A binder for this site on CcdB, a toxin from Enterobacteriaceae, faced a mixed chemical problem. Leucine, isoleucine and methionine side chains lay among polar groups and exposed loop backbone. Covering a greasy surface is generally favorable, but any polar group stripped of water along the way needs a new partner.

Target sequence: MEQYCAYENTGSGKKVFPYLINLQHPVANVLKHILVAPVIEQNQLPDTQPPTKICPVITIAGQTYIVMTHMMAGLPQKELGKRVADLTADRAALRDAIAFLINGY

Starting minibinder, 63 residues: SLVENLTKFAKTQVKWNRKLGKSKKEIYSIVSSIMINLLIQQGGSEEQREELLKAIKELVEEN

Backbone model:
Amino acid sequence: MEQYCAYENTGSGKKVFPYLINLQHPVANVLKHILVAPVIEQNQLPDTQPPTKICPVITIAGQTYIVMTHMMAGLPQKELGKRVADLTADRAALRDAIAFLINGY
Amino acid sequence: SLVENLTKFAKTQVKWNRKLGKSKKEIYSIVSSIMINLLIQQGGSEEQREELLKAIKELVEEN
């Protein structure tokens, strides 16, 4: 599993959250759970949209998604599907979203 | 501090997973994995990890 790559969500929530972004630091790969954040299509957001700094915008296969960083969770590795995108170009935005969520800056 | 901020976030995660009906054992496993991952990403030390894990255990046991 590669950090900052998107994977298919094989779980029950996949209709709303089709992909999961691996946020797992490589040093933490020995842990049983992989740190992931779900993405949602921008047009499926609820009435209240989250701040863009915490929930950055990304593109997967030509479609625009919002990374729901505040919904990050620990997931068993076997529940991730196949890799569908390399988001390393978005590393700074993803890292900053995590830092902002934790530290408020 | 980093440990204080992560402990606050851990409390939110414990409450959320408790609301989902997960056992104390499951909650500790999930939340400790998330917080250790975040601690490592923020450059935390092994001493901070031990402190954080102790805080998470106490949070899980509070109810």

All structures and binding outcomes here were computed predictions, not measurements. Each mutant was made from, and compared with, the current lead, meaning the best design so far.

## Mutant 1: I40V

With I40V present, the binder's predicted hold on the target stayed about the same. On binder helix 2, Ile40 had rested against target His25, Val27 and Ala28. The shorter valine gave up only Ala28, suggesting that this contact mattered little. The starting design remained the lead.

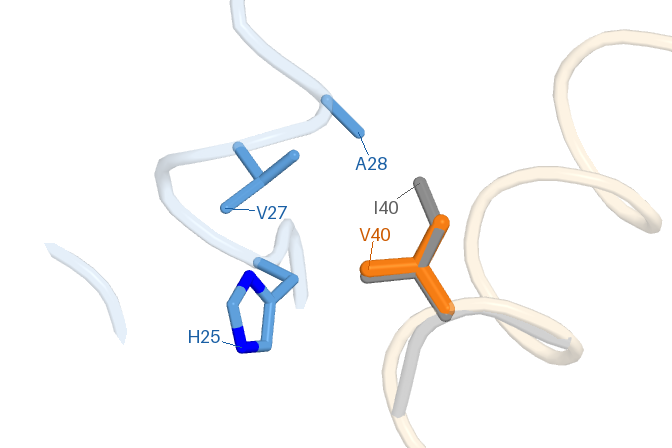
I40V beside target His25, Val27 and Ala28, with the old side chain gray, the new one orange and target residues blue. Here and below, any dashes link polar atoms that lie close in one sampled model; the description keeps to bonds found in a majority of the models.

## Mutant 2: S33D

Predicted affinity after S33D was greatly improved. Ser33, on helix 2, had only grazed target Leu31 and His33. Aspartate settled against both and hydrogen-bonded to the His33 side chain and the backbone of Lys32 and His33. A carboxylate is a good acceptor, and probably suited the donors on this target loop. This mutant became the current lead.

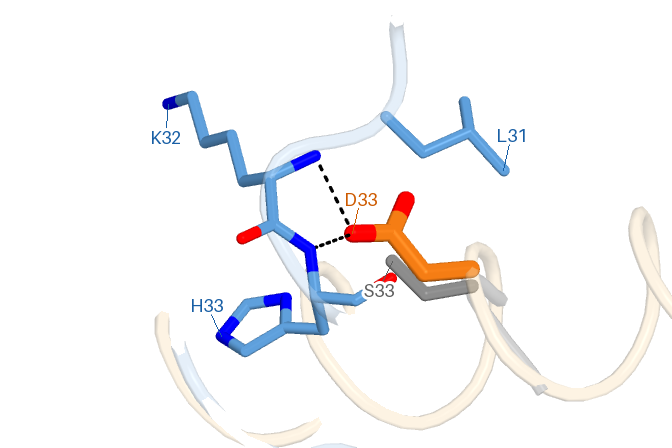
S33D with target Leu31, Lys32 and His33.

## Mutant 3: K8R

Given K8R, the model expected essentially unaltered binding. Lys8, on helix 1, had no stable target contact, and arginine merely brushed target Ile102. This peripheral exchange of positive side chains was not kept.

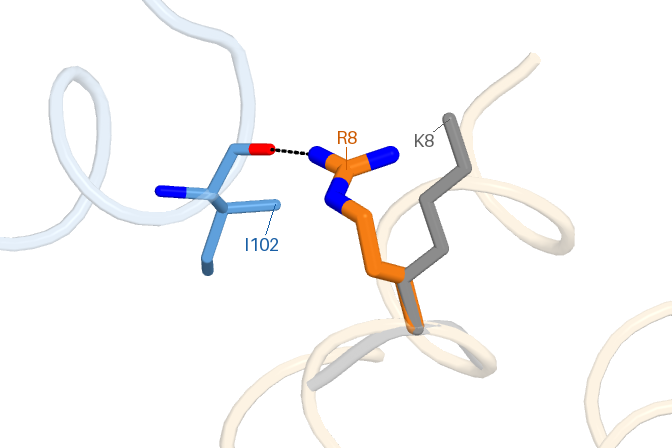
K8R with target Ile102.

## Mutant 4: I36Y

With I36Y in place, the modelled grip held steady. Isoleucine and tyrosine both leaned from helix 2 onto target Leu31, so the larger ring found no additional partner. Ile36 stayed.

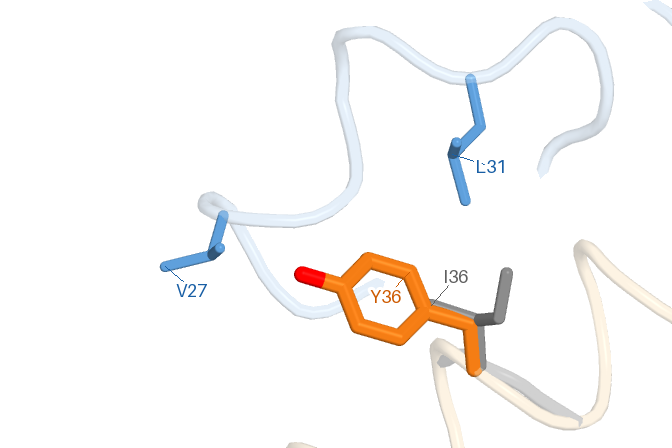
I36Y with target Val27 and Leu31.

## Mutant 5: D33Q

Computed affinity after D33Q was sharply reduced. The model could not place this binder reliably, so its new contacts were unknown. Glutamine is longer than aspartate and neutral, and probably could not reproduce the hydrogen bonds to target Lys32 and His33.

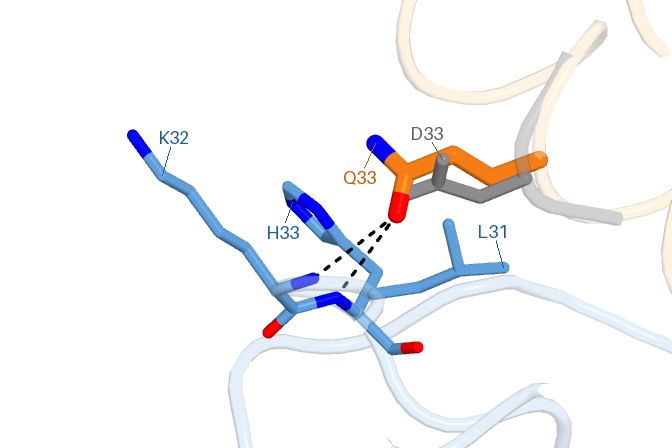
D33Q with target Leu31, Lys32 and His33.

## Mutant 6: D33E

Given D33E, the model expected diminished binding. Glutamate kept the hydrogen bonds, but lay against target Lys32 instead of His33, and binder Ile36 lost target Leu31. Since glutamine had fared worse still, both negative charge and short reach appeared to matter. Asp33 was retained.

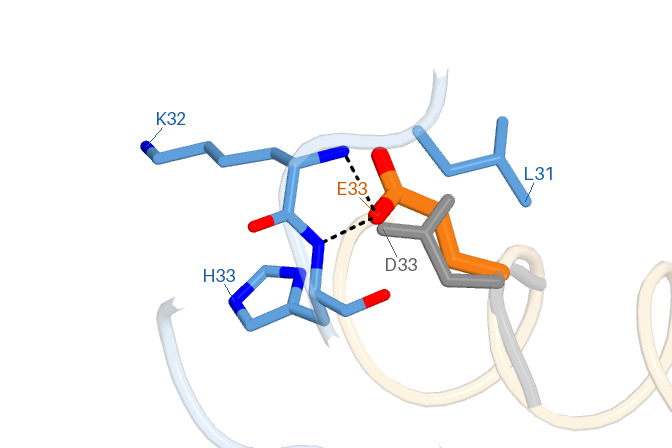
D33E with target Leu31, Lys32 and His33.

## Mutant 7: N37Y

With N37Y present, the predicted hold loosened. Asn37, on helix 2, had hydrogen-bonded to target Gln24 and the His25 backbone. Tyrosine traded the Gln24 bond for bonds to target Gln3 and the Leu23 backbone. Meanwhile, binder Ile36 lost target Leu31, and binder Ile40 lost target His25 and Val27. Accommodating the ring apparently cost more than it returned.

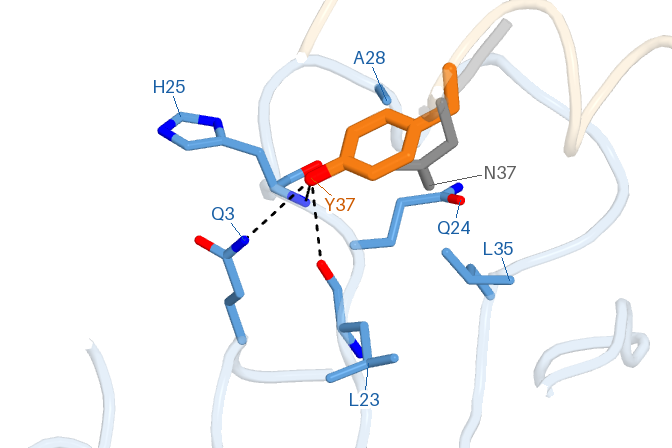
N37Y with target Gln3, Leu23, Gln24, His25, Ala28 and Leu35.

## Mutant 8: N37K

Predicted affinity after N37K fell steeply, and no dependable bound arrangement emerged. Lysine cannot accept hydrogen bonds as an amide does, and it may have pushed an unpaired charge toward target Ala28 and Leu35. Asn37 stayed.

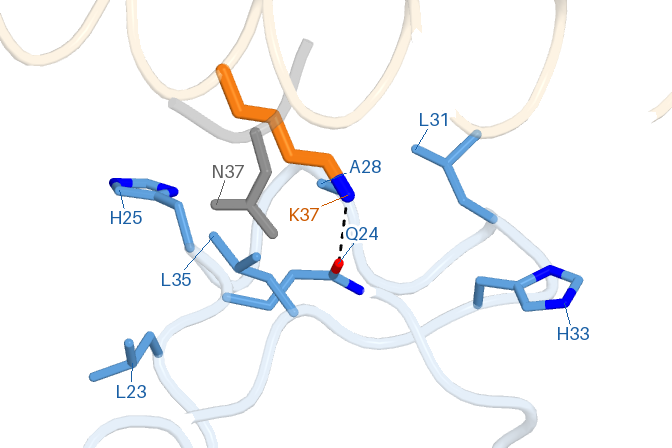
N37K amid target residues including Gln24, His25, Ala28 and Leu35.

## Mutant 9: I34L

Given I34L, the model expected much weaker binding. Ile34, on helix 2, had fitted against target Leu35, Ala73 and Gly74, and leucine lost Gly74. The two side chains are isomers, so the penalty probably came from shape: leucine branches farther from the backbone.

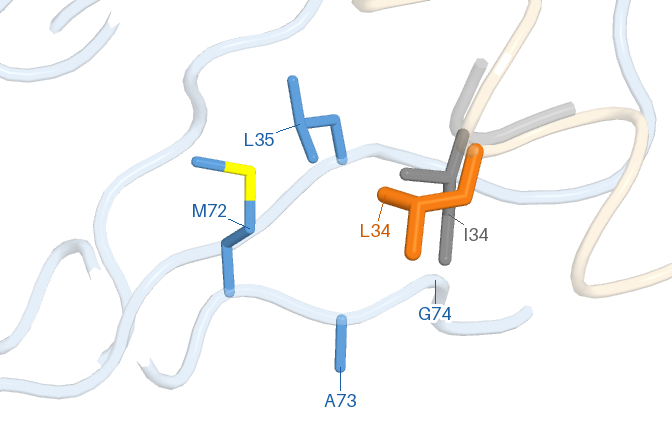
I34L with target Leu35, Met72, Ala73 and Gly74.

## Mutant 10: N5G

With N5G in place, the modelled grip slackened. Asn5, on helix 1, had lain against target Ile102, which glycine scarcely reached. Both the lost contact and glycine's tendency to destabilize helices may have contributed, and the lead kept Asn5.

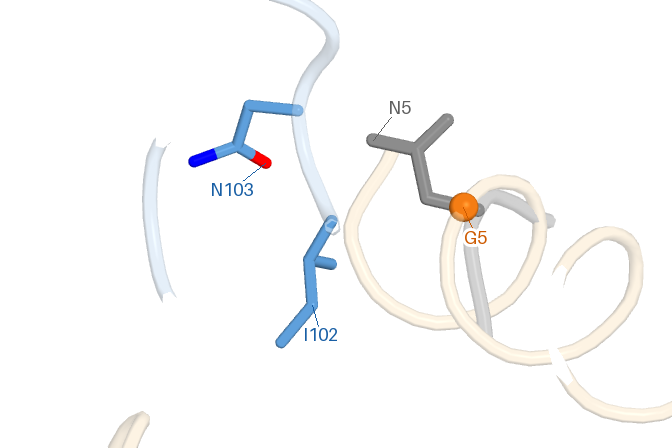
N5G with target Ile102 and Asn103.

## Mutant 11: I30E

Computed affinity after I30E was greatly reduced. Both side chains reached from helix 2 to target His33, and binder Ile40 even gained target Ala28, so the contacts did not explain the loss. Partial burial of a charge was one possible cause.

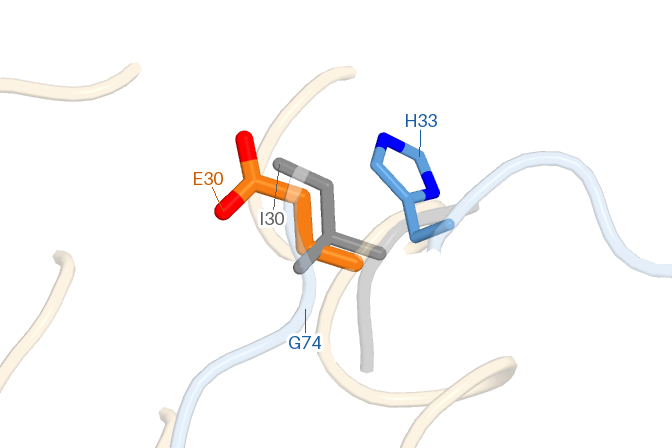
I30E with target His33 and Gly74.

## Mutant 12: Q41L

Given Q41L, the model expected improved binding. Gln41, on helix 2, had touched target His25 and hydrogen-bonded to the Leu23 backbone. Leucine only skimmed target Gln3, Leu23, His25, Leu35 and Ile98. Binder Asn37 also lost target Ala28 and its bond to the His25 backbone, while binder Ile40 lost target Val27.

These contacts did not account for the gain, although leucine may have been cheaper to remove from water in this partly nonpolar setting. The current lead now carried S33D and Q41L.

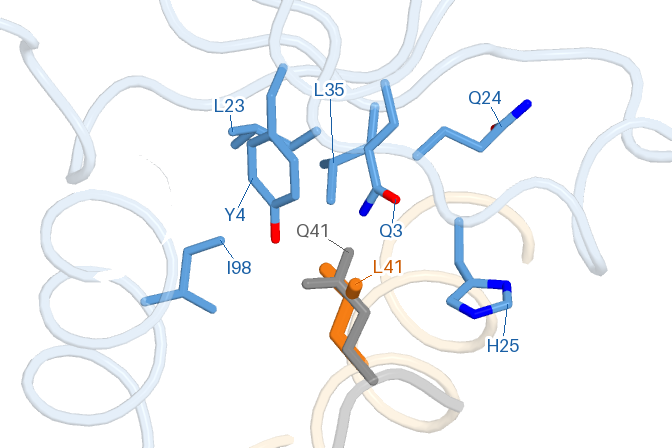
Q41L amid target residues including Gln3, Leu23, His25, Leu35 and Ile98.

## Mutant 13: L2K

With L2K present, the predicted hold was much as before. Leu2, at the start of helix 1, had made only glancing contact with target Ile102 and Asn103, and lysine made none that lasted. There was apparently little to lose, and the mutation was not carried forward.

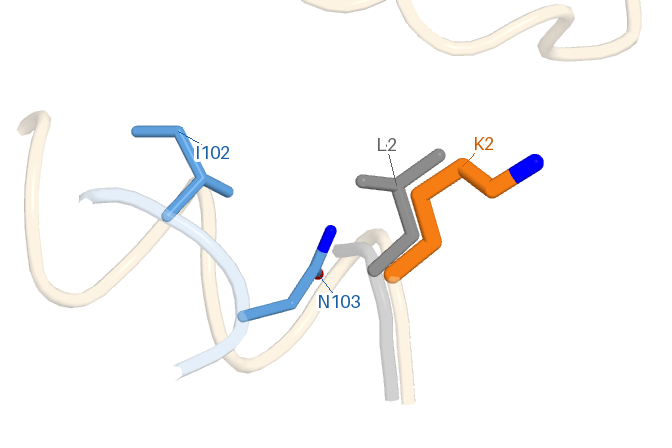
L2K with target Ile102 and Asn103.

## Mutant 14: I34Y

Predicted affinity after I34Y dropped sharply. Tyrosine kept target Leu35 and reached Met72, bonding to its backbone, but abandoned Ala73 and Gly74. Target Met72 in turn lost its packing with binder Phe9 and its backbone bond with binder Gln13. The bulky ring seemed to displace useful neighbors.

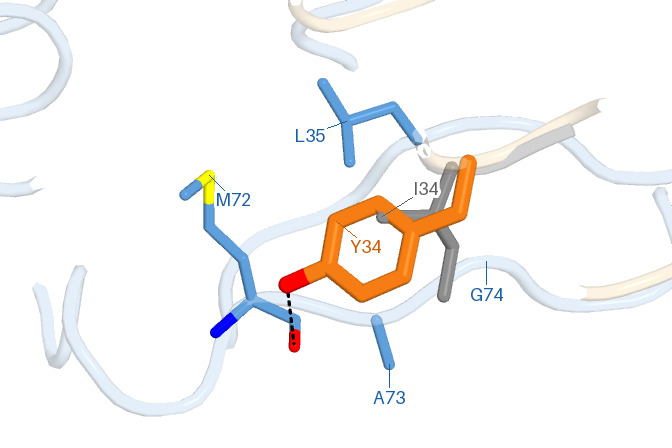
I34Y with target Leu35, Met72, Ala73 and Gly74.

## Mutant 15: L38M

Given L38M, the model expected severely diminished binding. Leu38, on helix 2, had bridged target Leu35, Met72 and Ile102, and methionine let go of Leu35. A flexible, unbranched chain probably filled this hydrophobic patch less well, and Leu38 stayed.

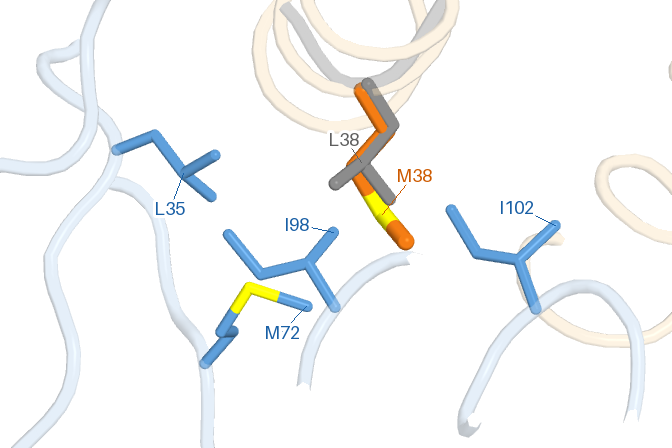
L38M with target Leu35, Met72, Ile98 and Ile102.

## Mutant 16: Q42E

With Q42E in place, the modelled grip tightened. Gln42, on helix 2, had hydrogen-bonded to target Asn103. Glutamate preserved that bond, nestled against target Ile102 and formed a salt bridge with Arg95, which also bonded to the backbone of binder Leu41. Adding a complementary charge with little change of shape likely explained the gain. Q42E joined the current lead.

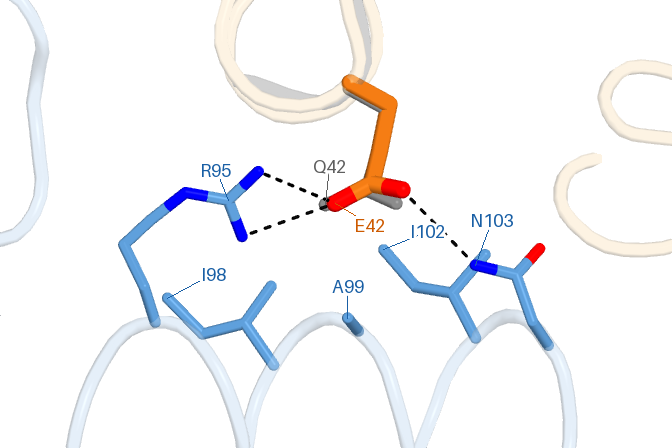
Q42E with target Arg95, Ile98, Ala99, Ile102 and Asn103.

## Mutant 17: I34V

Computed affinity after I34V was improved. Valine touched target Leu35, Ala73 and Gly74 more lightly than isoleucine had, while binder Ile30 gained contact with Gly74. Taken with the leucine and tyrosine results, this suggested a cramped spot suited to a small side chain branched at its beta carbon. I34V entered the current lead.

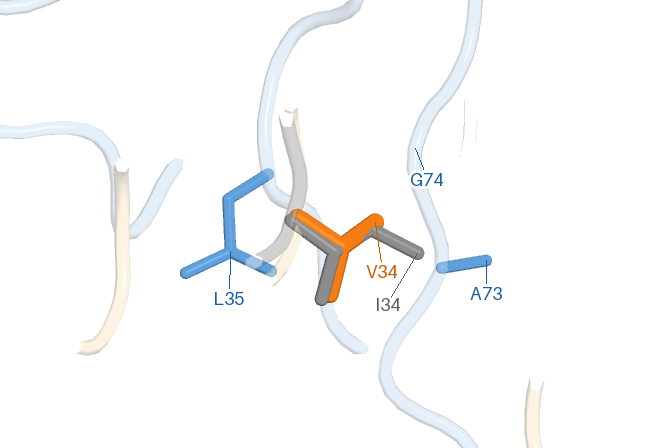
I34V with target Leu35, Ala73 and Gly74.

## Mutant 18: N37D

Given N37D, the model expected far weaker binding, and it found no trustworthy placement for the binder. Asn37 had still been bonded to target Gln24 and in contact with Leu35. Aspartate is similar in size but replaces a hydrogen-bond donor with a charge. Alongside tyrosine and lysine, it pointed to a need for a compact, neutral amide.

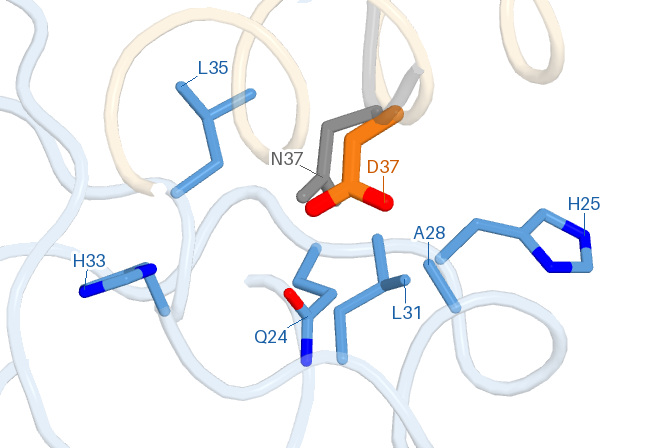
N37D laid onto the earlier design's pose, near target Gln24, His25, Ala28 and Leu35.

## Mutant 19: E4D

With E4D present, the predicted hold scarcely changed. Neither acid made lasting contact with the target from this helix 1 position, and Glu4 stayed.

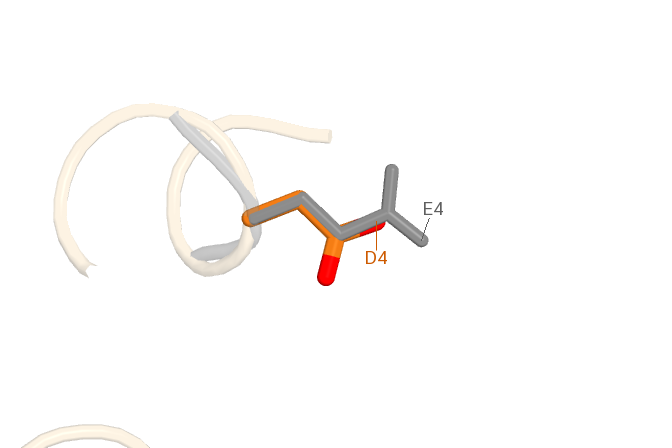
E4D, with no target residue close enough to draw.

## The resulting design

The best design overall carried S33D, I34V, Q41L and Q42E. It was predicted to bind far better than the starting design, through a confidently modelled interface.

Final sequence: SLVENLTKFAKTQVKWNRKLGKSKKEIYSIVSDVMINLLILEGGSEEQREELLKAIKELVEEN

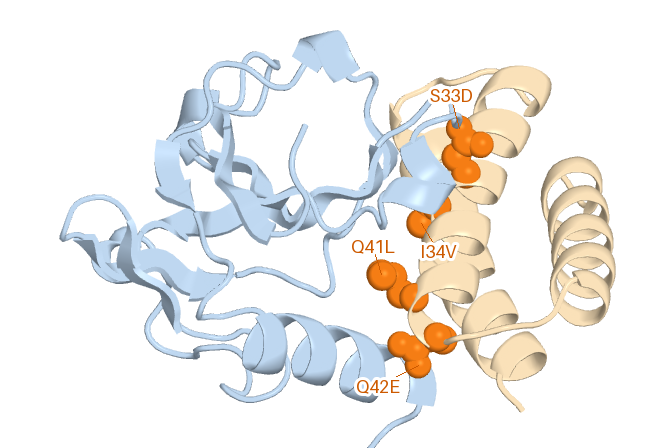
The final complex, with the target pale blue, the binder pale orange and the mutated side chains as orange spheres.

The predictions favored a closely fitted hydrophobic center. Binder Leu38 covered target Leu35 and Met72, small beta-branched Val34 sat beside target Ala73 and Gly74, and nonpolar Ile30 met target His33 and Gly74. From helix 1, Asn5, Leu6 and Phe9 gathered around target Ile102, and Gln13 bonded to the Met72 backbone, although of these only Asn5 was tested.

Around that center, the model preferred a short carboxylate at binder position 33 for the target's Lys32 and His33 loop, a neutral amide at 37 for Gln24, leucine over glutamine at 41, and glutamate at 42 for Arg95. The mutations tried at binder positions 2, 4, 8, 36 and 40 made little difference.

The predictions argued against longer side chains at 33, bulk or shifted branching at 34, a ring or charge at 37, methionine at 38, glutamate at 30 and glycine at 5. Negative charge was favored only where the target offered it a well-placed partner.